Biochemist: The target is a bis(5'-adenosyl)-triphosphatase from Malvaceae: MTKLQLLYPLGLGLGGPFCFINFCRRGFQTIPLSGGASPAKMSTEFYSFGPYKIDPKEVFYSTPLSYAMVNLRPVVPGHVLVCPRREVKRFADLTVEETQDLWLTAQKIGGRLECFHKASSLTFTIQDGPKAGQTVPHVHIHILPRKDGDFERNDEIYDEM

The starting binder is a nanobody, numbered sequentially along its chain: QLQLVESGGGLVQAGGSLRLSCTASGFSYFAGWFRQGPGKEREFVASIDENGRTAYYADSVKGRFTISRDNAKNTLYLQMNSLKSEDTAVYYCATTSDDGGFIDDPEDYAYWGKGTRVTVSS

Computed backbone of the complex, before any changes:
Amino acid sequence: MTKLQLLYPLGLGLGGPFCFINFCRRGFQTIPLSGGASPAKMSTEFYSFGPYKIDPKEVFYSTPLSYAMVNLRPVVPGHVLVCPRREVKRFADLTVEETQDLWLTAQKIGGRLECFHKASSLTFTIQDGPKAGQTVPHVHIHILPRKDGDFERNDEIYDEM
Amino acid sequence: QLQLVESGGGLVQAGGSLRLSCTASGFSYFAGWFRQGPGKEREFVASIDENGRTAYYADSVKGRFTISRDNAKNTLYLQMNSLKSEDTAVYYCATTSDDGGFIDDPEDYAYWGKGTRVTVSS
Repeated sequence: MTKLQLLYPLGLGLGGPFCFINFCRRGFQTIPLSGGASPAKMSTEFYSFGPYKIDPKEVFYSTPLSYAMVNLRPVVPGHVLVCPRREVKRFADLTVEETQDLWLTAQKIGGRLECFHKASSLTFTIQDGPKAGQTVPHVHIHILPRKDGDFERNDEIYDEM
Repeated sequence: QLQLVESGGGLVQAGGSLRLSCTASGFSYFAGWFRQGPGKEREFVASIDENGRTAYYADSVKGRFTISRDNAKNTLYLQMNSLKSEDTAVYYCATTSDDGGFIDDPEDYAYWGKGTRVTVSS
């Protein structure tokens, strides 16, 4: 679990530091299980990720059509996955609404990750199909915050995926 | 327009319990509780998904608070046990818009109640 919050230095300027400070104030973390300390039981509902069922407690962002989770084996700090809720194997099989929601979700999350990890760039990528390296048959966008010196060659990040 | 009304706040001794209720004209995908303590910013307490099946809690309340949701009655609950002085705050009920969002981020909750005060005395 990563519990990261930026303490805010408030610089009051027109549209500048206020927007950046508010944008950066949110942490990315897995919300802990409710059932471990209360008589209330965990829900039996899961998010689909190919043949796997993702415990909702691993999900930090959700919309009617998409969800996001921290990658189990992150390549860089802040490596997350954005997935459609429906089990869809290939990118071309998404509906228009699913495609729009998926990428708008990725855009919003990416901005928060970049700020939170003090990165200066983002990699967004889909490995669509087995020959492109898709190992789970479910569409997912990788979001990777990028910094100077994270890899010697820029393209090494794709070798680590 | 969604309207949310909290109730159940009050004065309670440390170690005690309270149950908050929030009646709404409807709830969207996430319904949750946030709180604002004296001199503090509003913080996430708990949220529950549209089916009432999956609950999310801030670390500070995990194991002591239980959120639940009765969609037939359009009512959200927060059972607060083992209360501490640090739990003193105004508690707000909130729900997301139809677009969803970050589960623990108050800026992604579109509709808010006016709050109910909880005071925990030592």

Where do they meet?

Structural biologist: The structures and binding effects here are all computed predictions, not experimental results. The nanobody's third binding loop, CDR3, lies against the target strand Phe60 to Ser62 and a helix bearing Lys108, Ile109 and Arg112. CDR1 reaches target Pro64, and CDR2 reaches target Pro56.

Biochemist: The first round edits the nanobody's CDR3: Phe102 to Val and Asp108 to Tyr. What happens?

Structural biologist: Predicted binding is weaker. Phe102 nestles among target Phe28, Phe60, Tyr61 and the helix, while Asp108 pairs with target Lys108. The variant cannot be placed reliably, but a smaller hydrophobic group and a lost charge are both plausible costs.

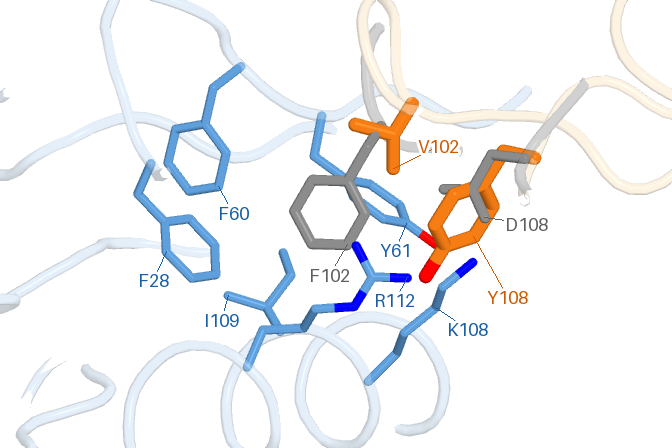
Phe102 to Val and Asp108 to Tyr near target Phe60, Tyr61 and Lys108, with old side chains gray, new ones orange and target residues blue. Throughout, dashed lines are the polar contacts of just the one model drawn; the discussion ignores those that don't recur across predictions.

Biochemist: And Phe102 to His with Glu107 to Ser?

Structural biologist: The pair is expected to hurt. Glu107 only grazes target Asn22, so polar histidine in Phe102's greasy pocket is the likelier cause, though the new pose is uncertain.

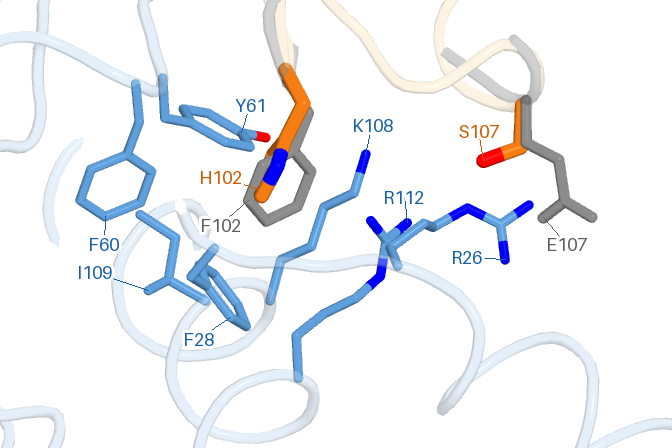
Phe102 to His and Glu107 to Ser near target Arg26, Phe28 and Tyr61.

Biochemist: What about Tyr29 to Val in CDR1 and Arg53 to Gln in CDR2?

Structural biologist: Predicted affinity is lower. Tyr29 rests on target Pro64, while Arg53 just brushes target Ser43 and Glu45. Aromatic rings pack well against proline, and valine may fall short, but there is no dependable pose to confirm it.

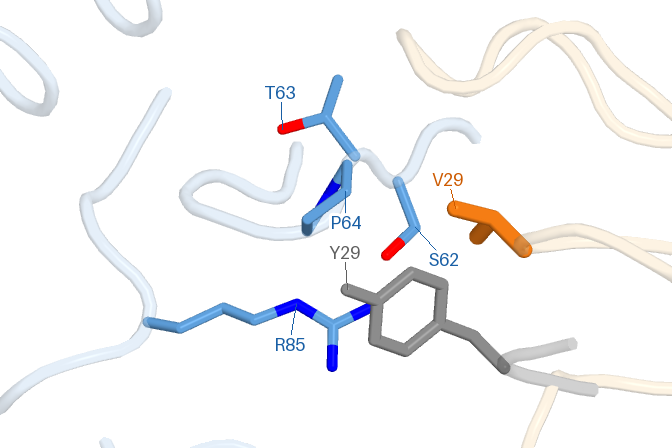
Tyr29 to Val beside target Ser62, Thr63 and Pro64.

Biochemist: Tyr56 to Phe, at the end of CDR2, with Phe102 to Val?

Structural biologist: This variant is predicted to bind more weakly. Its placement is unclear. Tyr56 only skims target Tyr47, Pro56 and Val59, so suspicion again falls on losing the Phe102 ring.

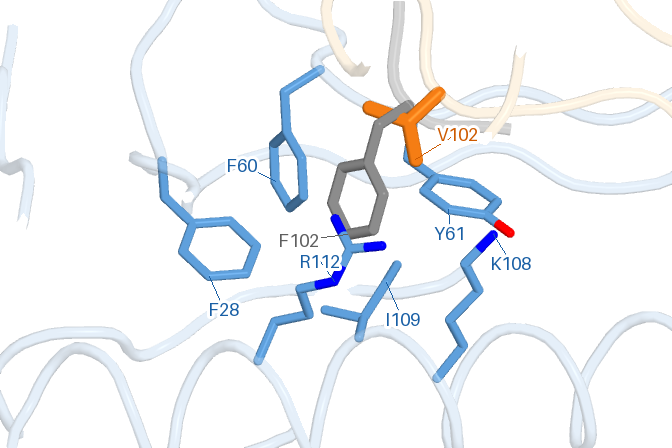
Phe102 to Val among target Phe28, Phe60, Tyr61 and Ile109.

Biochemist: How about Thr54 to Val, Ala55 to Lys and Ile103 to Trp?

Structural biologist: Together they are expected to reduce affinity. Thr54 touches target Pro56, Ala55 has no regular partner, and Ile103 leans on target Phe60. Tryptophan may crowd the strand, although the new contacts are unresolved and any of these edits could contribute.

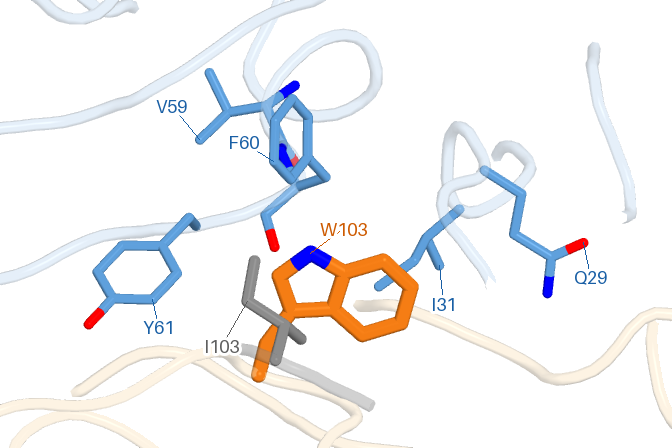
Ile103 to Trp near target Ile31, Val59 and Phe60.

Biochemist: Gly101 to Asp with Ile103 to Val?

Structural biologist: Predicted binding is weaker. Gly101 hydrogen-bonds to target Ser62, backbone to backbone, an approach that may leave little room for a side chain. Valine also offers target Phe60 less surface. Without a trustworthy pose, both explanations stay tentative.

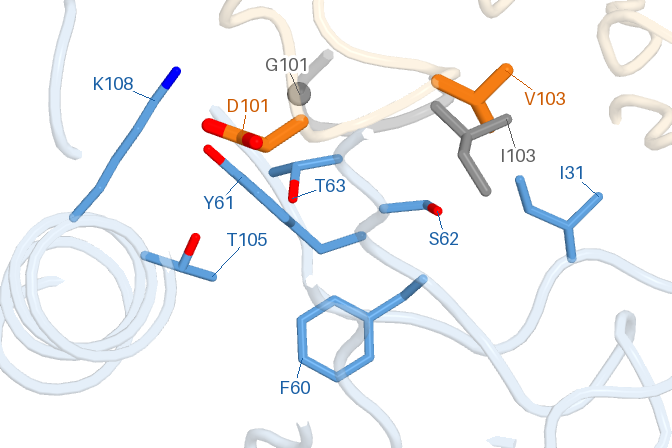
Gly101 to Asp and Ile103 to Val along target Phe60, Tyr61 and Ser62.

Biochemist: What do Asp49 to Gly and Ala55 to Val do in CDR2?

Structural biologist: Predicted affinity is about the same, so the starting design remains the current lead. Neither position holds the target before or after. The binder shifts, with gains including a salt bridge from its Glu50 to target Arg85, but Phe102 leaves target Phe28.

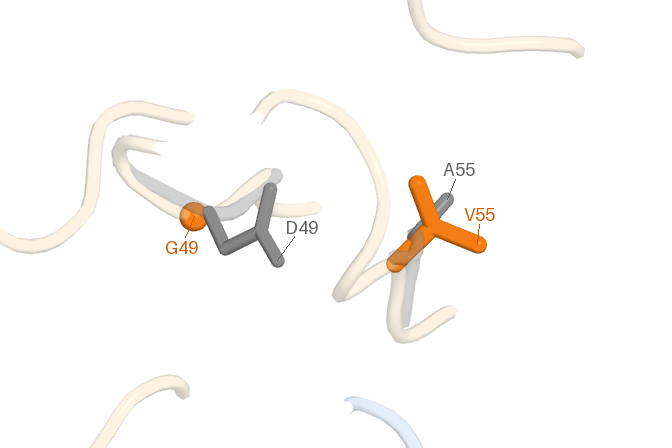
Asp49 to Gly and Ala55 to Val, with no target residue close enough to draw.

Biochemist: And Asp49 to Glu, Tyr56 to Phe and Asp104 to Gly?

Structural biologist: This design is predicted to bind more tightly and becomes the current lead. In a different pose, Glu49 forms a salt bridge with target Arg85 and hydrogen bonds to target Tyr47 and Ser62; its extra methylene probably supplies reach that aspartate lacks. Phe56 settles against target Tyr47 and Pro56, and Gly104 gives up a faint contact with target Gln29. No single edit can take the credit.

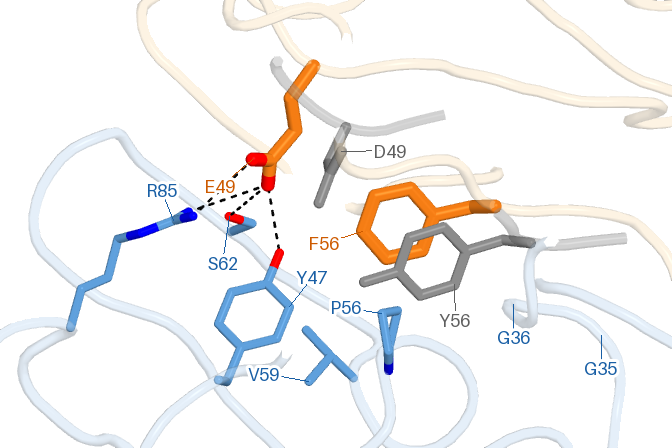
Asp49 to Glu and Tyr56 to Phe with target Tyr47, Pro56, Ser62 and Arg85.

Biochemist: On that background, Thr54 to Val and Glu107 to Ser?

Structural biologist: Predicted binding hardly changes, and neither edit is kept. Valine, shaped like threonine, preserves packing against target Tyr47 and Pro56, suggesting the hydroxyl is dispensable. Position 107 loses its contact with target Phe18, and binder Arg53 drifts near the similarly charged target Arg85.

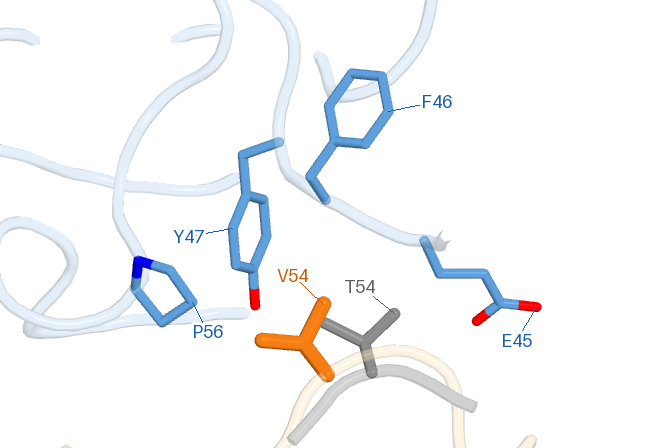
Thr54 to Val beside target Tyr47 and Pro56.

Biochemist: Phe30 to Leu in CDR1, with Asp98 to Glu in CDR3?

Structural biologist: The pair is expected to enhance affinity, and both edits join the current lead. Position 30 still only brushes target Ser62, and 98 remains without a partner. A shift brings binder Ile103 against that serine, but the edited residues' own contacts do not explain the gain.

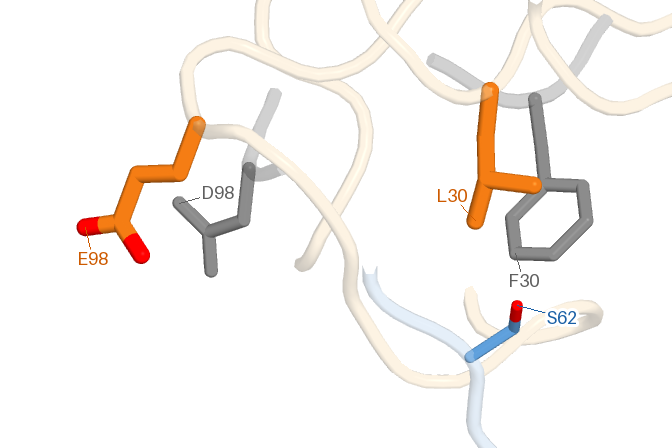
Phe30 to Leu and Asp98 to Glu with target Ser62.

Biochemist: Gly52 to Glu and Pro106 to Val?

Structural biologist: Predicted affinity is essentially unchanged, so the current lead stands. The pose moves, but neither loop position engages the target steadily in either version.

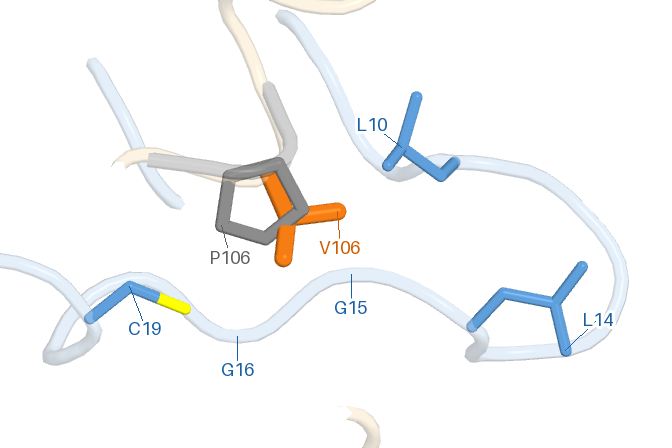
Pro106 to Val with target Leu10, Leu14 and Cys19.

Biochemist: What about Ala31 to Met in CDR1 and Ser97 to Gly in CDR3?

Structural biologist: Predicted binding is stronger, and both are carried forward. Neither position makes lasting contact before or after, so the effect may be indirect, perhaps through loop shape. As the binder shifts, Phe102 regains target Phe28 and Glu107 pairs with target Arg26, while Asp99 leaves target Pro64.

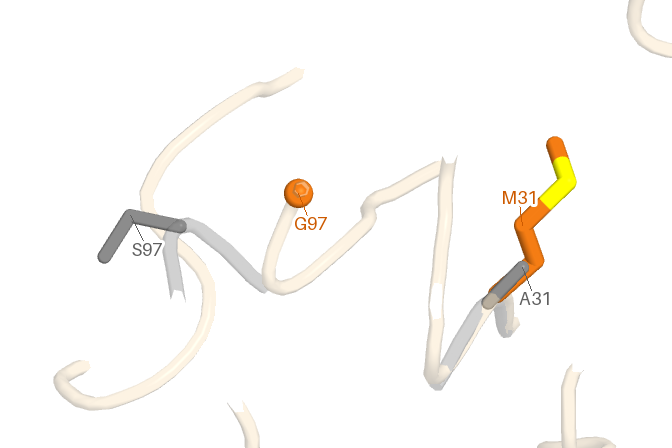
Ala31 to Met and Ser97 to Gly, with no target residue near enough to show.

Biochemist: Tyr29 to Met with Phe102 to Trp?

Structural biologist: Predicted affinity is much lower. In the current lead, Tyr29 hydrogen-bonds to target Ser62, Arg85 and the Thr63 backbone; methionine keeps the packing but loses those bonds. Trp102 loses target Phe28 and Lys108, perhaps because it is too bulky to sit as phenylalanine does. Binder Asp108 also switches from target Lys108 to Arg112.

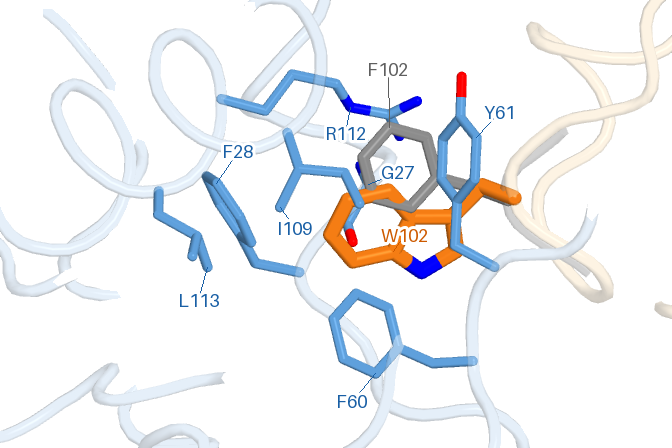
Phe102 to Trp among target Phe28, Phe60, Tyr61 and Arg112.

Biochemist: And Tyr29 to Phe, Glu49 to Phe and Gly101 to Val?

Structural biologist: This variant is predicted to bind far more weakly. No reliable pose emerges. All three original residues hydrogen-bond to target Ser62, and Tyr29 and Glu49 also engage target Arg85, so the hydrophobic replacements probably dismantle that polar network and may crowd the strand.

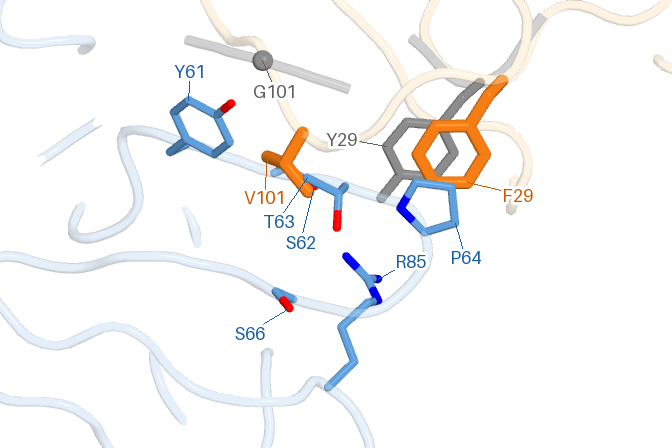
Tyr29 to Phe and Gly101 to Val near target Ser62, Pro64 and Arg85.

Biochemist: What about Tyr29 to Phe with Phe56 to Tyr?

Structural biologist: The exchange is expected to hurt. Phe29 still lies against target Ser62, Thr63 and Pro64, but without tyrosine's hydrogen bonds. Tyr56 keeps target Pro56 and adds a hydrogen bond to target Tyr47, while Glu107 loses its salt bridge to target Arg26. The missing hydroxyl at 29 is a plausible cause, though it is not isolated.

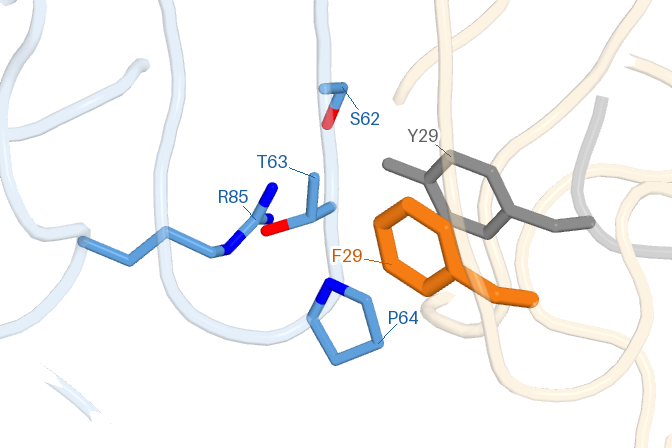
Tyr29 to Phe beside target Ser62, Thr63, Pro64 and Arg85.

Biochemist: Which design is best overall?

Structural biologist: The one carrying Phe30 to Leu, Ala31 to Met, Asp49 to Glu, Tyr56 to Phe, Ser97 to Gly, Asp98 to Glu and Asp104 to Gly. It is predicted to bind far more tightly than the start, with a confidently modelled interface. Its sequence is: QLQLVESGGGLVQAGGSLRLSCTASGFSYLMGWFRQGPGKEREFVASIEENGRTAFYADSVKGRFTISRDNAKNTLYLQMNSLKSEDTAVYYCATTGEDGGFIGDPEDYAYWGKGTRVTVSS

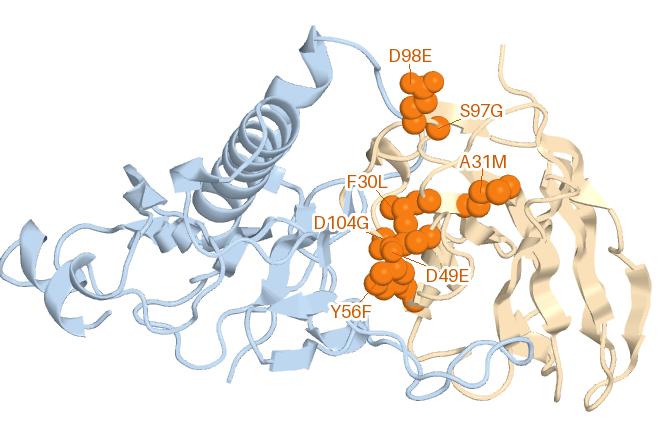
The whole final complex, with the target pale blue, the binder pale orange and side chains that differ from the start as orange spheres.

Biochemist: So what does this target want from a binder?

Structural biologist: The predictions favor phenylalanine at binder position 102, between the target's strand and helix, flanked by Gly101 and Ile103, whose backbones pair with target Ser62 and Phe60. They favor polar partners for target Ser62 and Arg85: tyrosine at 29 and the long acidic side chain of glutamate at 49. Phe56 and a compact threonine or valine at 54 cover target Pro56, while acidic Asp105, Glu107 and Asp108 meet target Arg112, Arg26 and Lys108, respectively. Loop positions with little direct contact may also matter, by adjusting the pose.

Although these lessons come from combined edits, the predictions argue against smaller, more polar or larger residues at 102, a side chain at 101, resizing Ile103, and removing the hydrogen-bonding groups at 29 and 49.